The starting design is a nanobody that lays its CDR3 loop along a strand of its target, a metallopeptidase family protein from the bacterial candidate phyla.

Target sequence: MDHKDFETLIADAVNSLPQSIRDKIRNVAFLVDENTMGNLLGLYHGVPNTHKPLYHPFLPDTITIYRKTIEQEARSAGEQLEKVVKRVVWHEIGHHLGFGEKKIRELEKKWAKEERI

Starting nanobody: EVQLVESGGGVVQPGGSLRLSCAASGFTISNFILYWYRQAAGIERELIAAITIDGDTYYVDSVKGRFTISRDNSENTMYLQMNSLRAEDTGLYYCARVYLVPGDILPFTGFGSWGQGTLVTVSS

Backbone model:
């Protein structure tokens, strides 16, 4: 997968979220990592959005997207790459919004029902 | 085939200097904000320096006055000059690029990618 095409998959995943969730995303950069970190598919690093009033543009939260691990997951699960990317992106956005793992899984189901057409 | 390849890492004594390079291919660095991050063992990857398209720079307090970020658009390469190195500067050093996306088009700050990392070890 070309790097630009992977960024398109990430952008599509973000744009598929309900508008109310998209309006809450602030000061985050999605960085593709060609390296691996164990079996990690994605990683959020930063201060959850609920505690940030304003941030310097040079200090974004980062969501790392591990391209090789995601591609391997899609292959082994027999799943379309775009669906795996969306699942990972949504999960890490849940962390950006300040939620824990259990709540994120619940929110992902709710977001899927409210997905933008 | 967007790539960022760091080089120039190595072993150096405290007080020493190193110059890291971040060579870019598959894109033109002049269109991106460029960053240096580092990751010490057991610690999350942390931003240490940034340089904008217009050449404005940012440094975290722990490296101000010791590190200098720069870029050479004609060589498509970013640099980190590291002086007065300390043991706590030991770690993997990553370059990153970020393209900012206006919020009214996409709801996040931008896209980017990580380099592969180069190891810096400061030890006596």
């Amino acid at each position: 997968m070309d790097h630009k095409d992977f960024e398109t998959l990430i952008a599509d995943a973000v744009n598929s979220l309900p508008q109310s969730i998209r309006d809450k995303i602030r000061n985050v950069a999605f960085l593709v990592d060609e390296n691996t970190m164990g079996n990690l598919l994605g990683l959020y690093h930063g201060v959850p959005n609920t505690h940030k009033p304003l941030y310097h543009p040079f200090l974004p939260d980062t969501i790392t997207i591990y391209r090789k691990t995601i591609e391997q997951e899609a292959r082994s699960a027999g799943e379309q790459l775009e669906k795996v990317v969306k699942r990972v992106v949504w999960h890490e956005i849940g962390h950006h919004l300040g939620f824990g793992e259990k709540k994120i899984r619940e929110l992902e189901k709710k977001w899927a029902k409210e997905e933008r057409i | 085939e967007v790539q960022l390849v760091e080089s120039g890492g190595g072993v150096v004594q405290p007080g020493g200097s190193l110059r890291l390079s971040c060579a870019a291919s598959g894109f033109t660095i002049s269109n991106f904000i460029l960053y240096w991050y580092r990751q010490a063992a057991g610690i999350e990857r942390e931003l240490i320096a940034a340089i904008t398209i217009d050449g404005d720079t940012y440094y975290v307090d722990s490296v101000k006055g010791r590190f200098t970020i720069s870029r050479d658009n004609s060589e498509n390469t970013m640099y980190l000059q590291m002086n007065s190195l300390r043991a706590e500067d030991t770690g993997l050093y990553y370059c990153a690029r970020v393209y900012l996306v206006p919020g009214d088009i996409l709801p996040f700050t931008g896209f980017g990618s990580w380099g592969q990392g180069t190891l810096v070890t400061v030890s006596s």

Residues are numbered sequentially along each chain, without an antibody numbering scheme. All structures here are computed, so every effect on binding is a prediction rather than a measurement.

Binder residues T109, G110, G112 and W114 form backbone hydrogen bonds along the target strand from V28 to V32. Beside them, the binder's P107, F108 and F111 lean on target helices, while CDR1 and CDR2 meet a target loop at F58 and L59.

## Trial 1: T109M/G110V/F111Y

In CDR3, T109 and G110 pair with the target strand, and F111 touches target E7, I10, A11 and F30. Does T109M/G110V/F111Y hold on more tightly?

Seemingly not: its predicted grip loosens sharply, and the starting design remains the parent, the best so far. No reliable pose emerges. Valine may crowd the strand pairing, though any of the changes could be responsible.

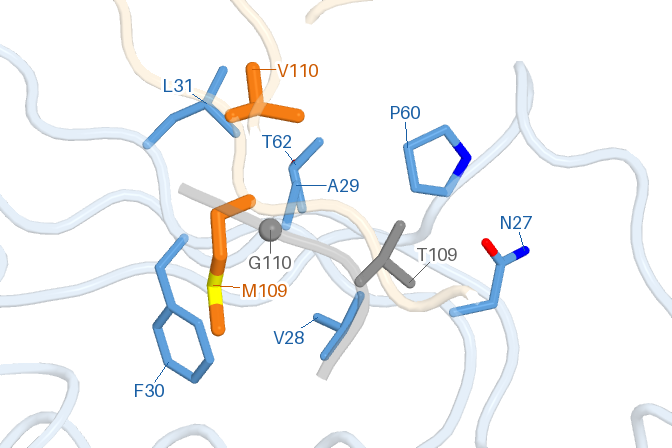
T109M and G110V are overlaid on the parent's pose near target N27 to L31, with old side chains gray, new ones orange and target residues blue. Here and below, any dashes link polar atoms that lie close in one sampled model; the description keeps to bonds found in a majority of the models.

## Trial 2: F32S

F32, in CDR1, has no lasting contact with the target. How does F32S alter recognition?

Predicted recognition improves, making this the new parent. Serine makes no lasting contact either, but binder Y99 gains a hydrogen bond to target E7. The benefit is probably indirect, perhaps through the way neighbouring loops settle.

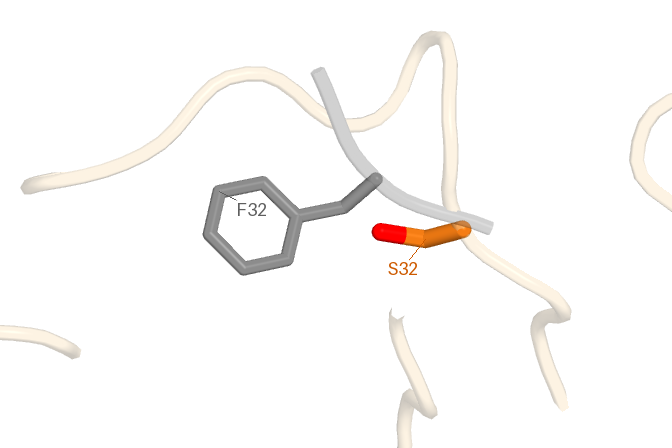
F32S is shown with no target residue near enough to draw.

## Trial 3: V98I/L100V/T109Y

Within CDR3, V98 touches target A29 and L31, L100 has no steady partner, and T109 meets target N27, V28 and P60. Does V98I/L100V/T109Y outperform the parent?

It does in predicted binding, and all three changes carry forward. I98 additionally reaches target P60, while V100 stays free. Y109 covers target N27 to A29 and P60 and adds a backbone bond to R26. The larger side chains at 98 and 109 plausibly fill space between the target's strand and loop.

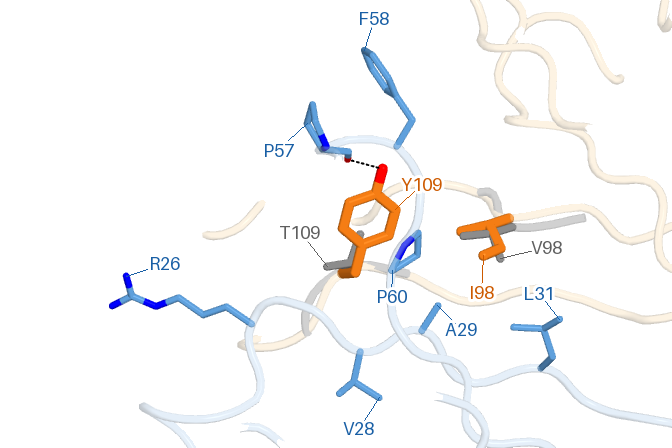
T109Y and V98I appear with target R26, V28, A29, L31 and P60.

## Trial 4: A96P/I98L/P107N

CDR3's A96 grazes target L31, I98 contacts target A29, L31 and P60, and P107 rests on target V14 and R22. What does A96P/I98L/P107N do to the interaction?

The modelled interaction loosens, so the parent stays. In a shifted pose, P96 presses against target L31, but L98 misses target P60 and N107 leaves the proline's partners. The lost packing may outweigh the gains.

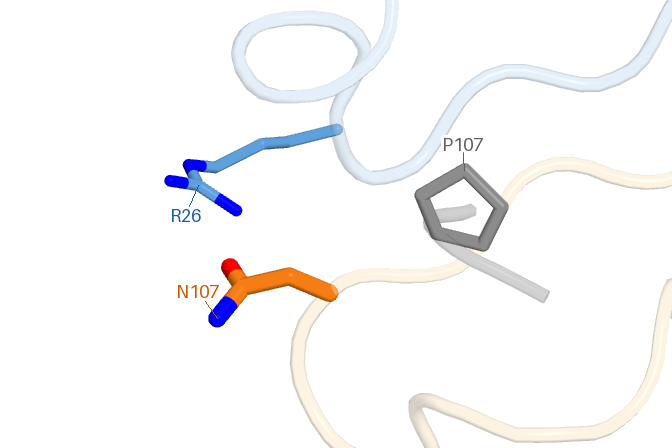
P107N appears beside target R26, with the parent overlaid on the new pose.

## Trial 5: Y109E/G110V/F111H

Binder Y109 and G110 follow the target strand, while F111 sits against target E7, I10 and F30. Does Y109E/G110V/F111H grip more firmly?

Apparently not: predicted binding is far weaker, and the variant is dropped. Its placement is too uncertain for contacts to be read. More polar side chains may suit these largely nonpolar surfaces poorly, and valine may again obstruct pairing.

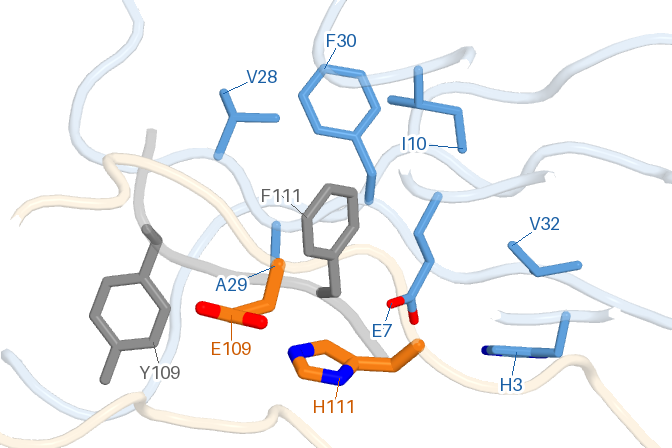
Y109E and F111H are overlaid on the parent's pose near target E7, I10, V28 and F30.

## Trial 6: P107N/G112A/S113G

Binder P107 touches target V14 and R22, G112 bonds to the backbone of target F30 and V32, and S113 skims the surface. How does P107N/G112A/S113G affect recognition?

Computed recognition worsens greatly, and the parent stands. With no dependable pose, one can only suspect that alanine's methyl group disturbs the pairing, or that losing proline and adding glycine leaves CDR3 too flexible.

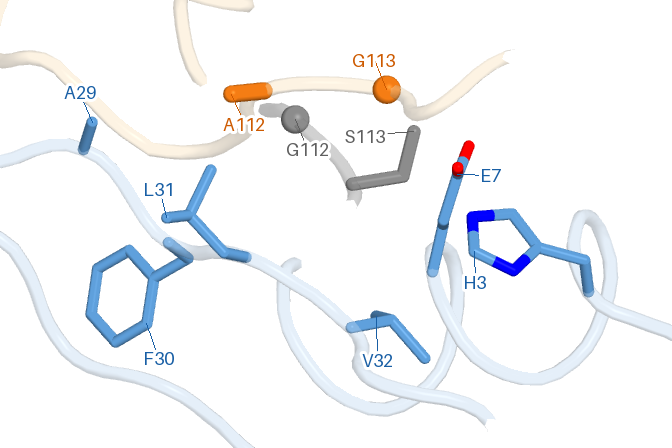
G112A and S113G are shown with target H3, F30, L31 and V32.

## Trial 7: T52F/Y58R/Y109G

In CDR2, T52 touches target F58 and Y58 touches target H56, while CDR3's Y109 spans the target's strand and P60. Is T52F/Y58R/Y109G a better binder than the parent?

No, it is predicted to fall far short and is discarded. F52 moves to target H56, R58 finds no steady partner, and G109 only brushes target V28. Losing tyrosine's packing and backbone bonds at 109 is a likely contributor.

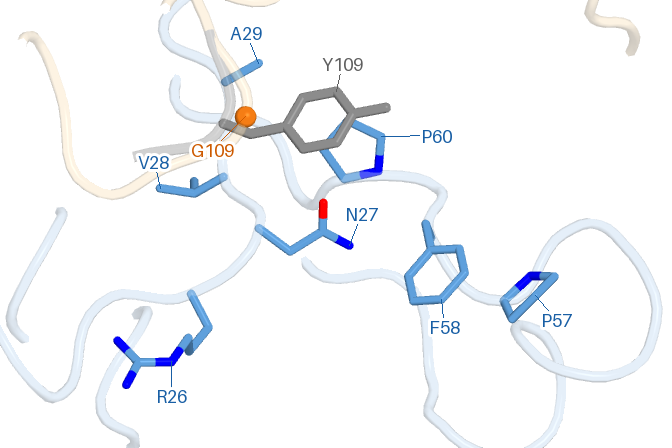
Y109G is shown with target R26 to A29 and P60.

## Trial 8: A50G/F108Q/G110D

CDR2's A50 lightly touches target L59. In CDR3, F108 lies against target V14 and F30, and G110 bonds to that F30's backbone. What happens to the interaction with A50G/F108Q/G110D?

It is expected to loosen severely, leaving the parent in place. No trustworthy pose is found. Glutamine may be a poor match for the hydrophobic patch, and aspartate brings bulk and charge to the paired strand.

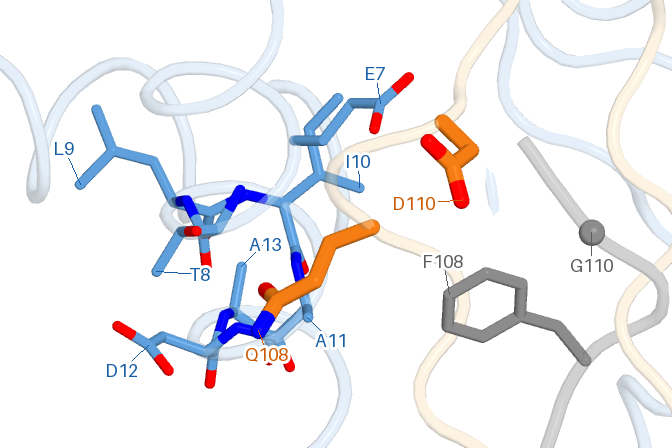
F108Q and G110D are overlaid on the parent's pose near target E7 to A13.

## Trial 9: Y35M/T52A/S113F

CDR1's Y35 hydrogen-bonds to the backbone of target F58 and touches L59. Binder T52 also meets target F58, while S113 just reaches target H3, L31 and V32. Does Y35M/T52A/S113F hold the target more tightly?

Seemingly yes: predicted binding improves, and this becomes the parent. F113 settles against target H3 and V32, M35 keeps target L59, and A52 keeps target F58, which binder I33 and A50 now contact too. Smaller side chains may let the target loop nestle closer while phenylalanine covers more surface, but their contributions cannot be separated.

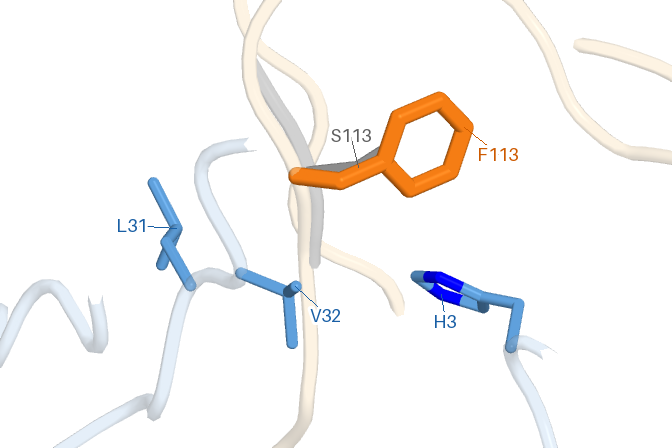
S113F appears with target H3, L31 and V32.

## Trial 10: Y109N

Binder Y109 covers target N27, V28, A29 and P60, with backbone bonds to R26 and V28. How does Y109N change recognition?

Predicted recognition worsens, so tyrosine stays. Asparagine hydrogen-bonds to the backbone of target N27 and V28, but gives up the R26 bond and the packing against V28 and A29. This single change suggests that broad coverage matters more here than added polar bonds.

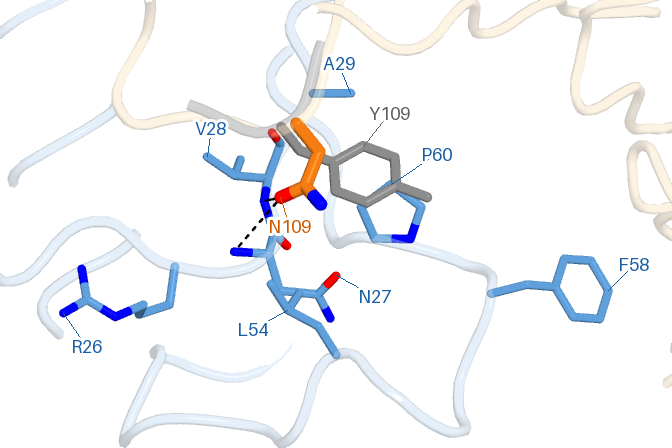
Y109N appears with target R26, N27, V28, A29 and P60.

## Trial 11: A52L

A52, in CDR2, sits against target F58. Does A52L outdo the parent?

No, predicted binding is on par, and alanine is retained. Leucine contacts target L59 instead, while binder I33, M35 and A50 lose contacts with that loop. New packing appears to roughly offset what is displaced.

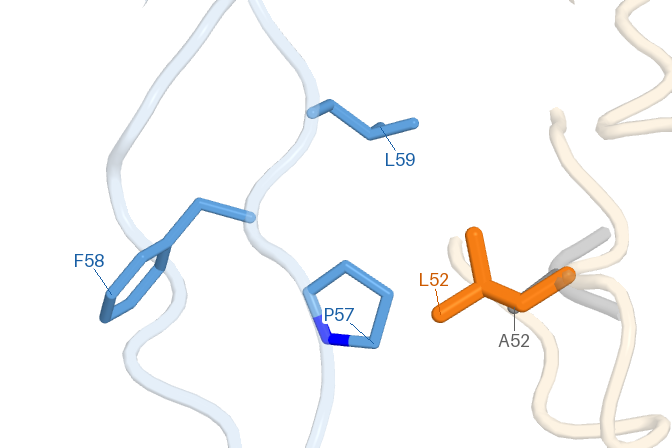
A52L is shown with target P57, F58 and L59.

## Trial 12: M35V

CDR1's M35 rests against target L59. What does M35V do to the interaction?

The modelled interaction loosens dramatically, and methionine stays. Valine hardly reaches target L59, binder A50 loses target F58, and binder R45 loses its hydrogen bond to target Y66. A short, branched side chain probably cannot bridge a gap that both methionine and tyrosine span.

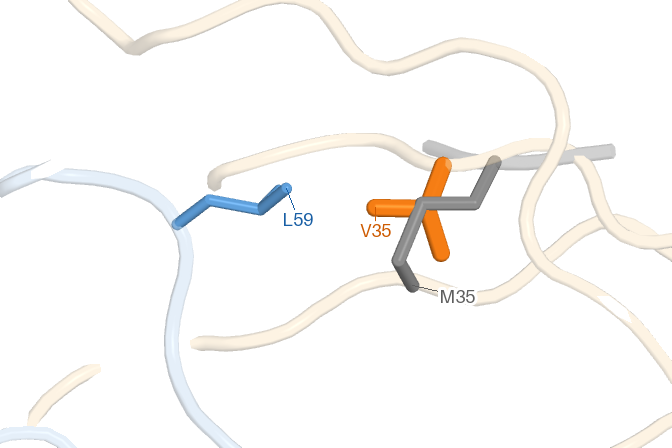
M35V is shown beside target L59.

## Trial 13: I33F/G103D/F113I

CDR1's I33 touches target F58. In CDR3, G103's backbone bonds to target R26, and F113 contacts target H3 and V32. Does I33F/G103D/F113I take a firmer hold?

Apparently not: its predicted grip weakens, and it is set aside. F33 reaches both target F58 and L59, but D103 loses the bond and I113 loses target V32. Those losses, with binder A50 leaving the target loop, may explain the decline.

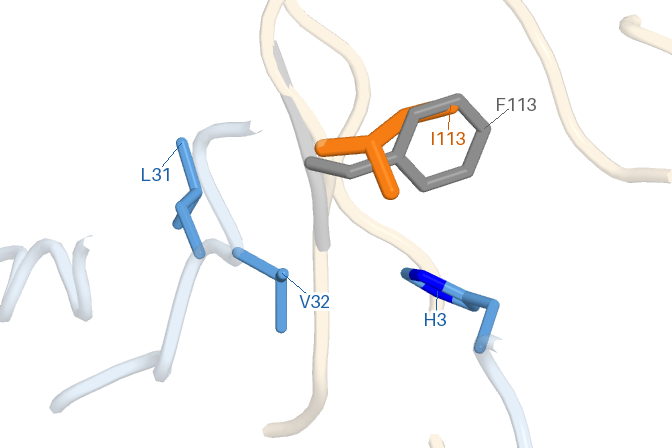
F113I appears with target H3, L31 and V32.

## Trial 14: I51L

CDR2's I51 makes only glancing contact with target F58. How does I51L influence recognition?

Computed recognition is essentially unchanged, and the parent is kept. Leucine makes the same faint contact, as seems reasonable for a similar side chain at the margin of the interface.

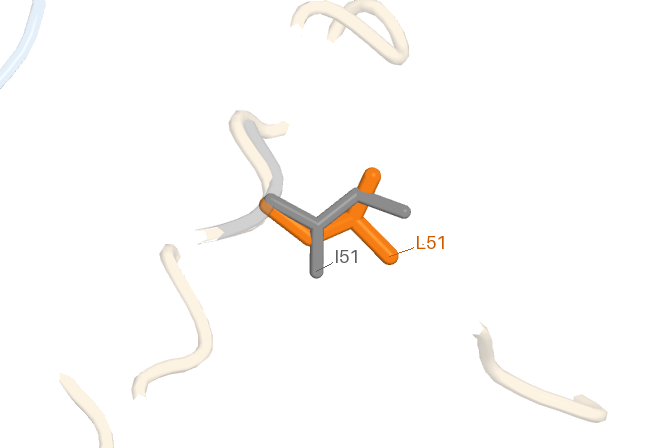
I51L is shown without target residues, as none is close enough to draw.

## Trial 15: T57M/P107W/Y109M

CDR2's T57 grazes target F58. Binder P107 meets target V14 and R22, and Y109 lies along the target strand. Does T57M/P107W/Y109M surpass the parent?

No, it is predicted to bind far less well and is not kept. M57 has no stable contact, W107 merely brushes target R26, and M109 keeps target N27 and P60 but loses the backbone bonds. Tryptophan may be too bulky for proline's place, and methionine seems to cover less than tyrosine.

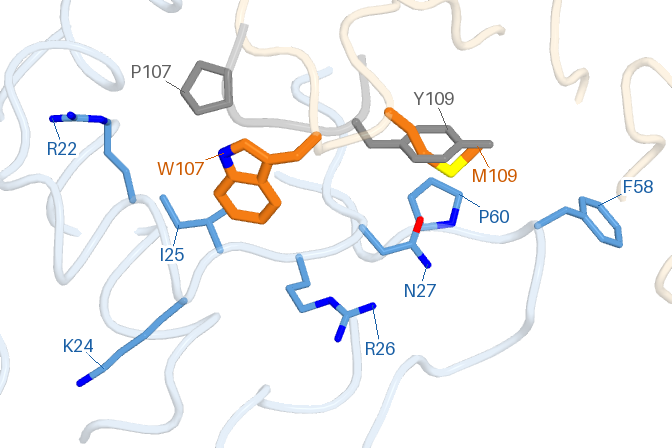
Y109M and P107W appear with target R22, R26, N27 and P60.

## What this target wants

The best design comes from trial 9 and carries F32S/Y35M/T52A/V98I/L100V/T109Y/S113F. It is predicted to bind far better than the start, with a confidently modelled interface.

Final nanobody: EVQLVESGGGVVQPGGSLRLSCAASGFTISNSILMWYRQAAGIERELIAAIAIDGDTYYVDSVKGRFTISRDNSENTMYLQMNSLRAEDTGLYYCARIYVVPGDILPFYGFGFWGQGTLVTVSS

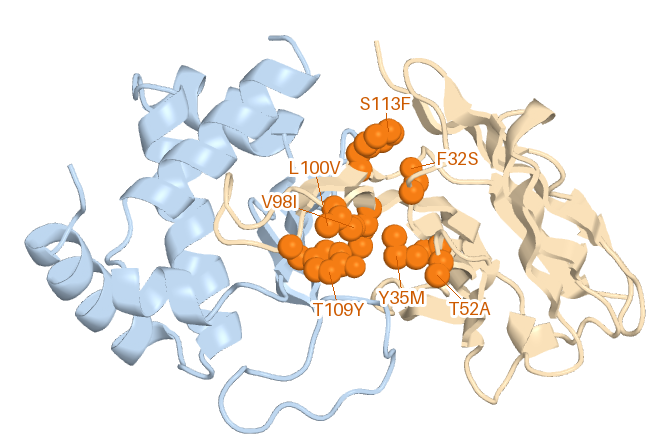
The final complex shows the target in pale blue and the binder in pale orange, with side chains changed from the start as orange spheres.

The predictions favor a binder whose backbone, from 109 to 114, pairs with target R26 to V32. They favor keeping glycine at binder 110 and 112, with P107, F108 and F111 against the target helices, although these five were only ever replaced alongside other changes.

Around that strand, they favor broad, mostly hydrophobic packing. The clearest cases are binder Y109, spread over the target's strand and P60, and a side chain at 35 long enough to reach target L59, such as methionine. Binder I98 against target A29, L31 and P60, and F113 against target H3 and V32, fit the pattern but arrived in groups. Serine is preferred to phenylalanine at binder 32, while 51 and 52 each tolerate leucine.

The predictions argue against adding bulk at the paired glycines, replacing CDR3's packing residues with smaller or more polar ones, and shortening binder position 35 to valine.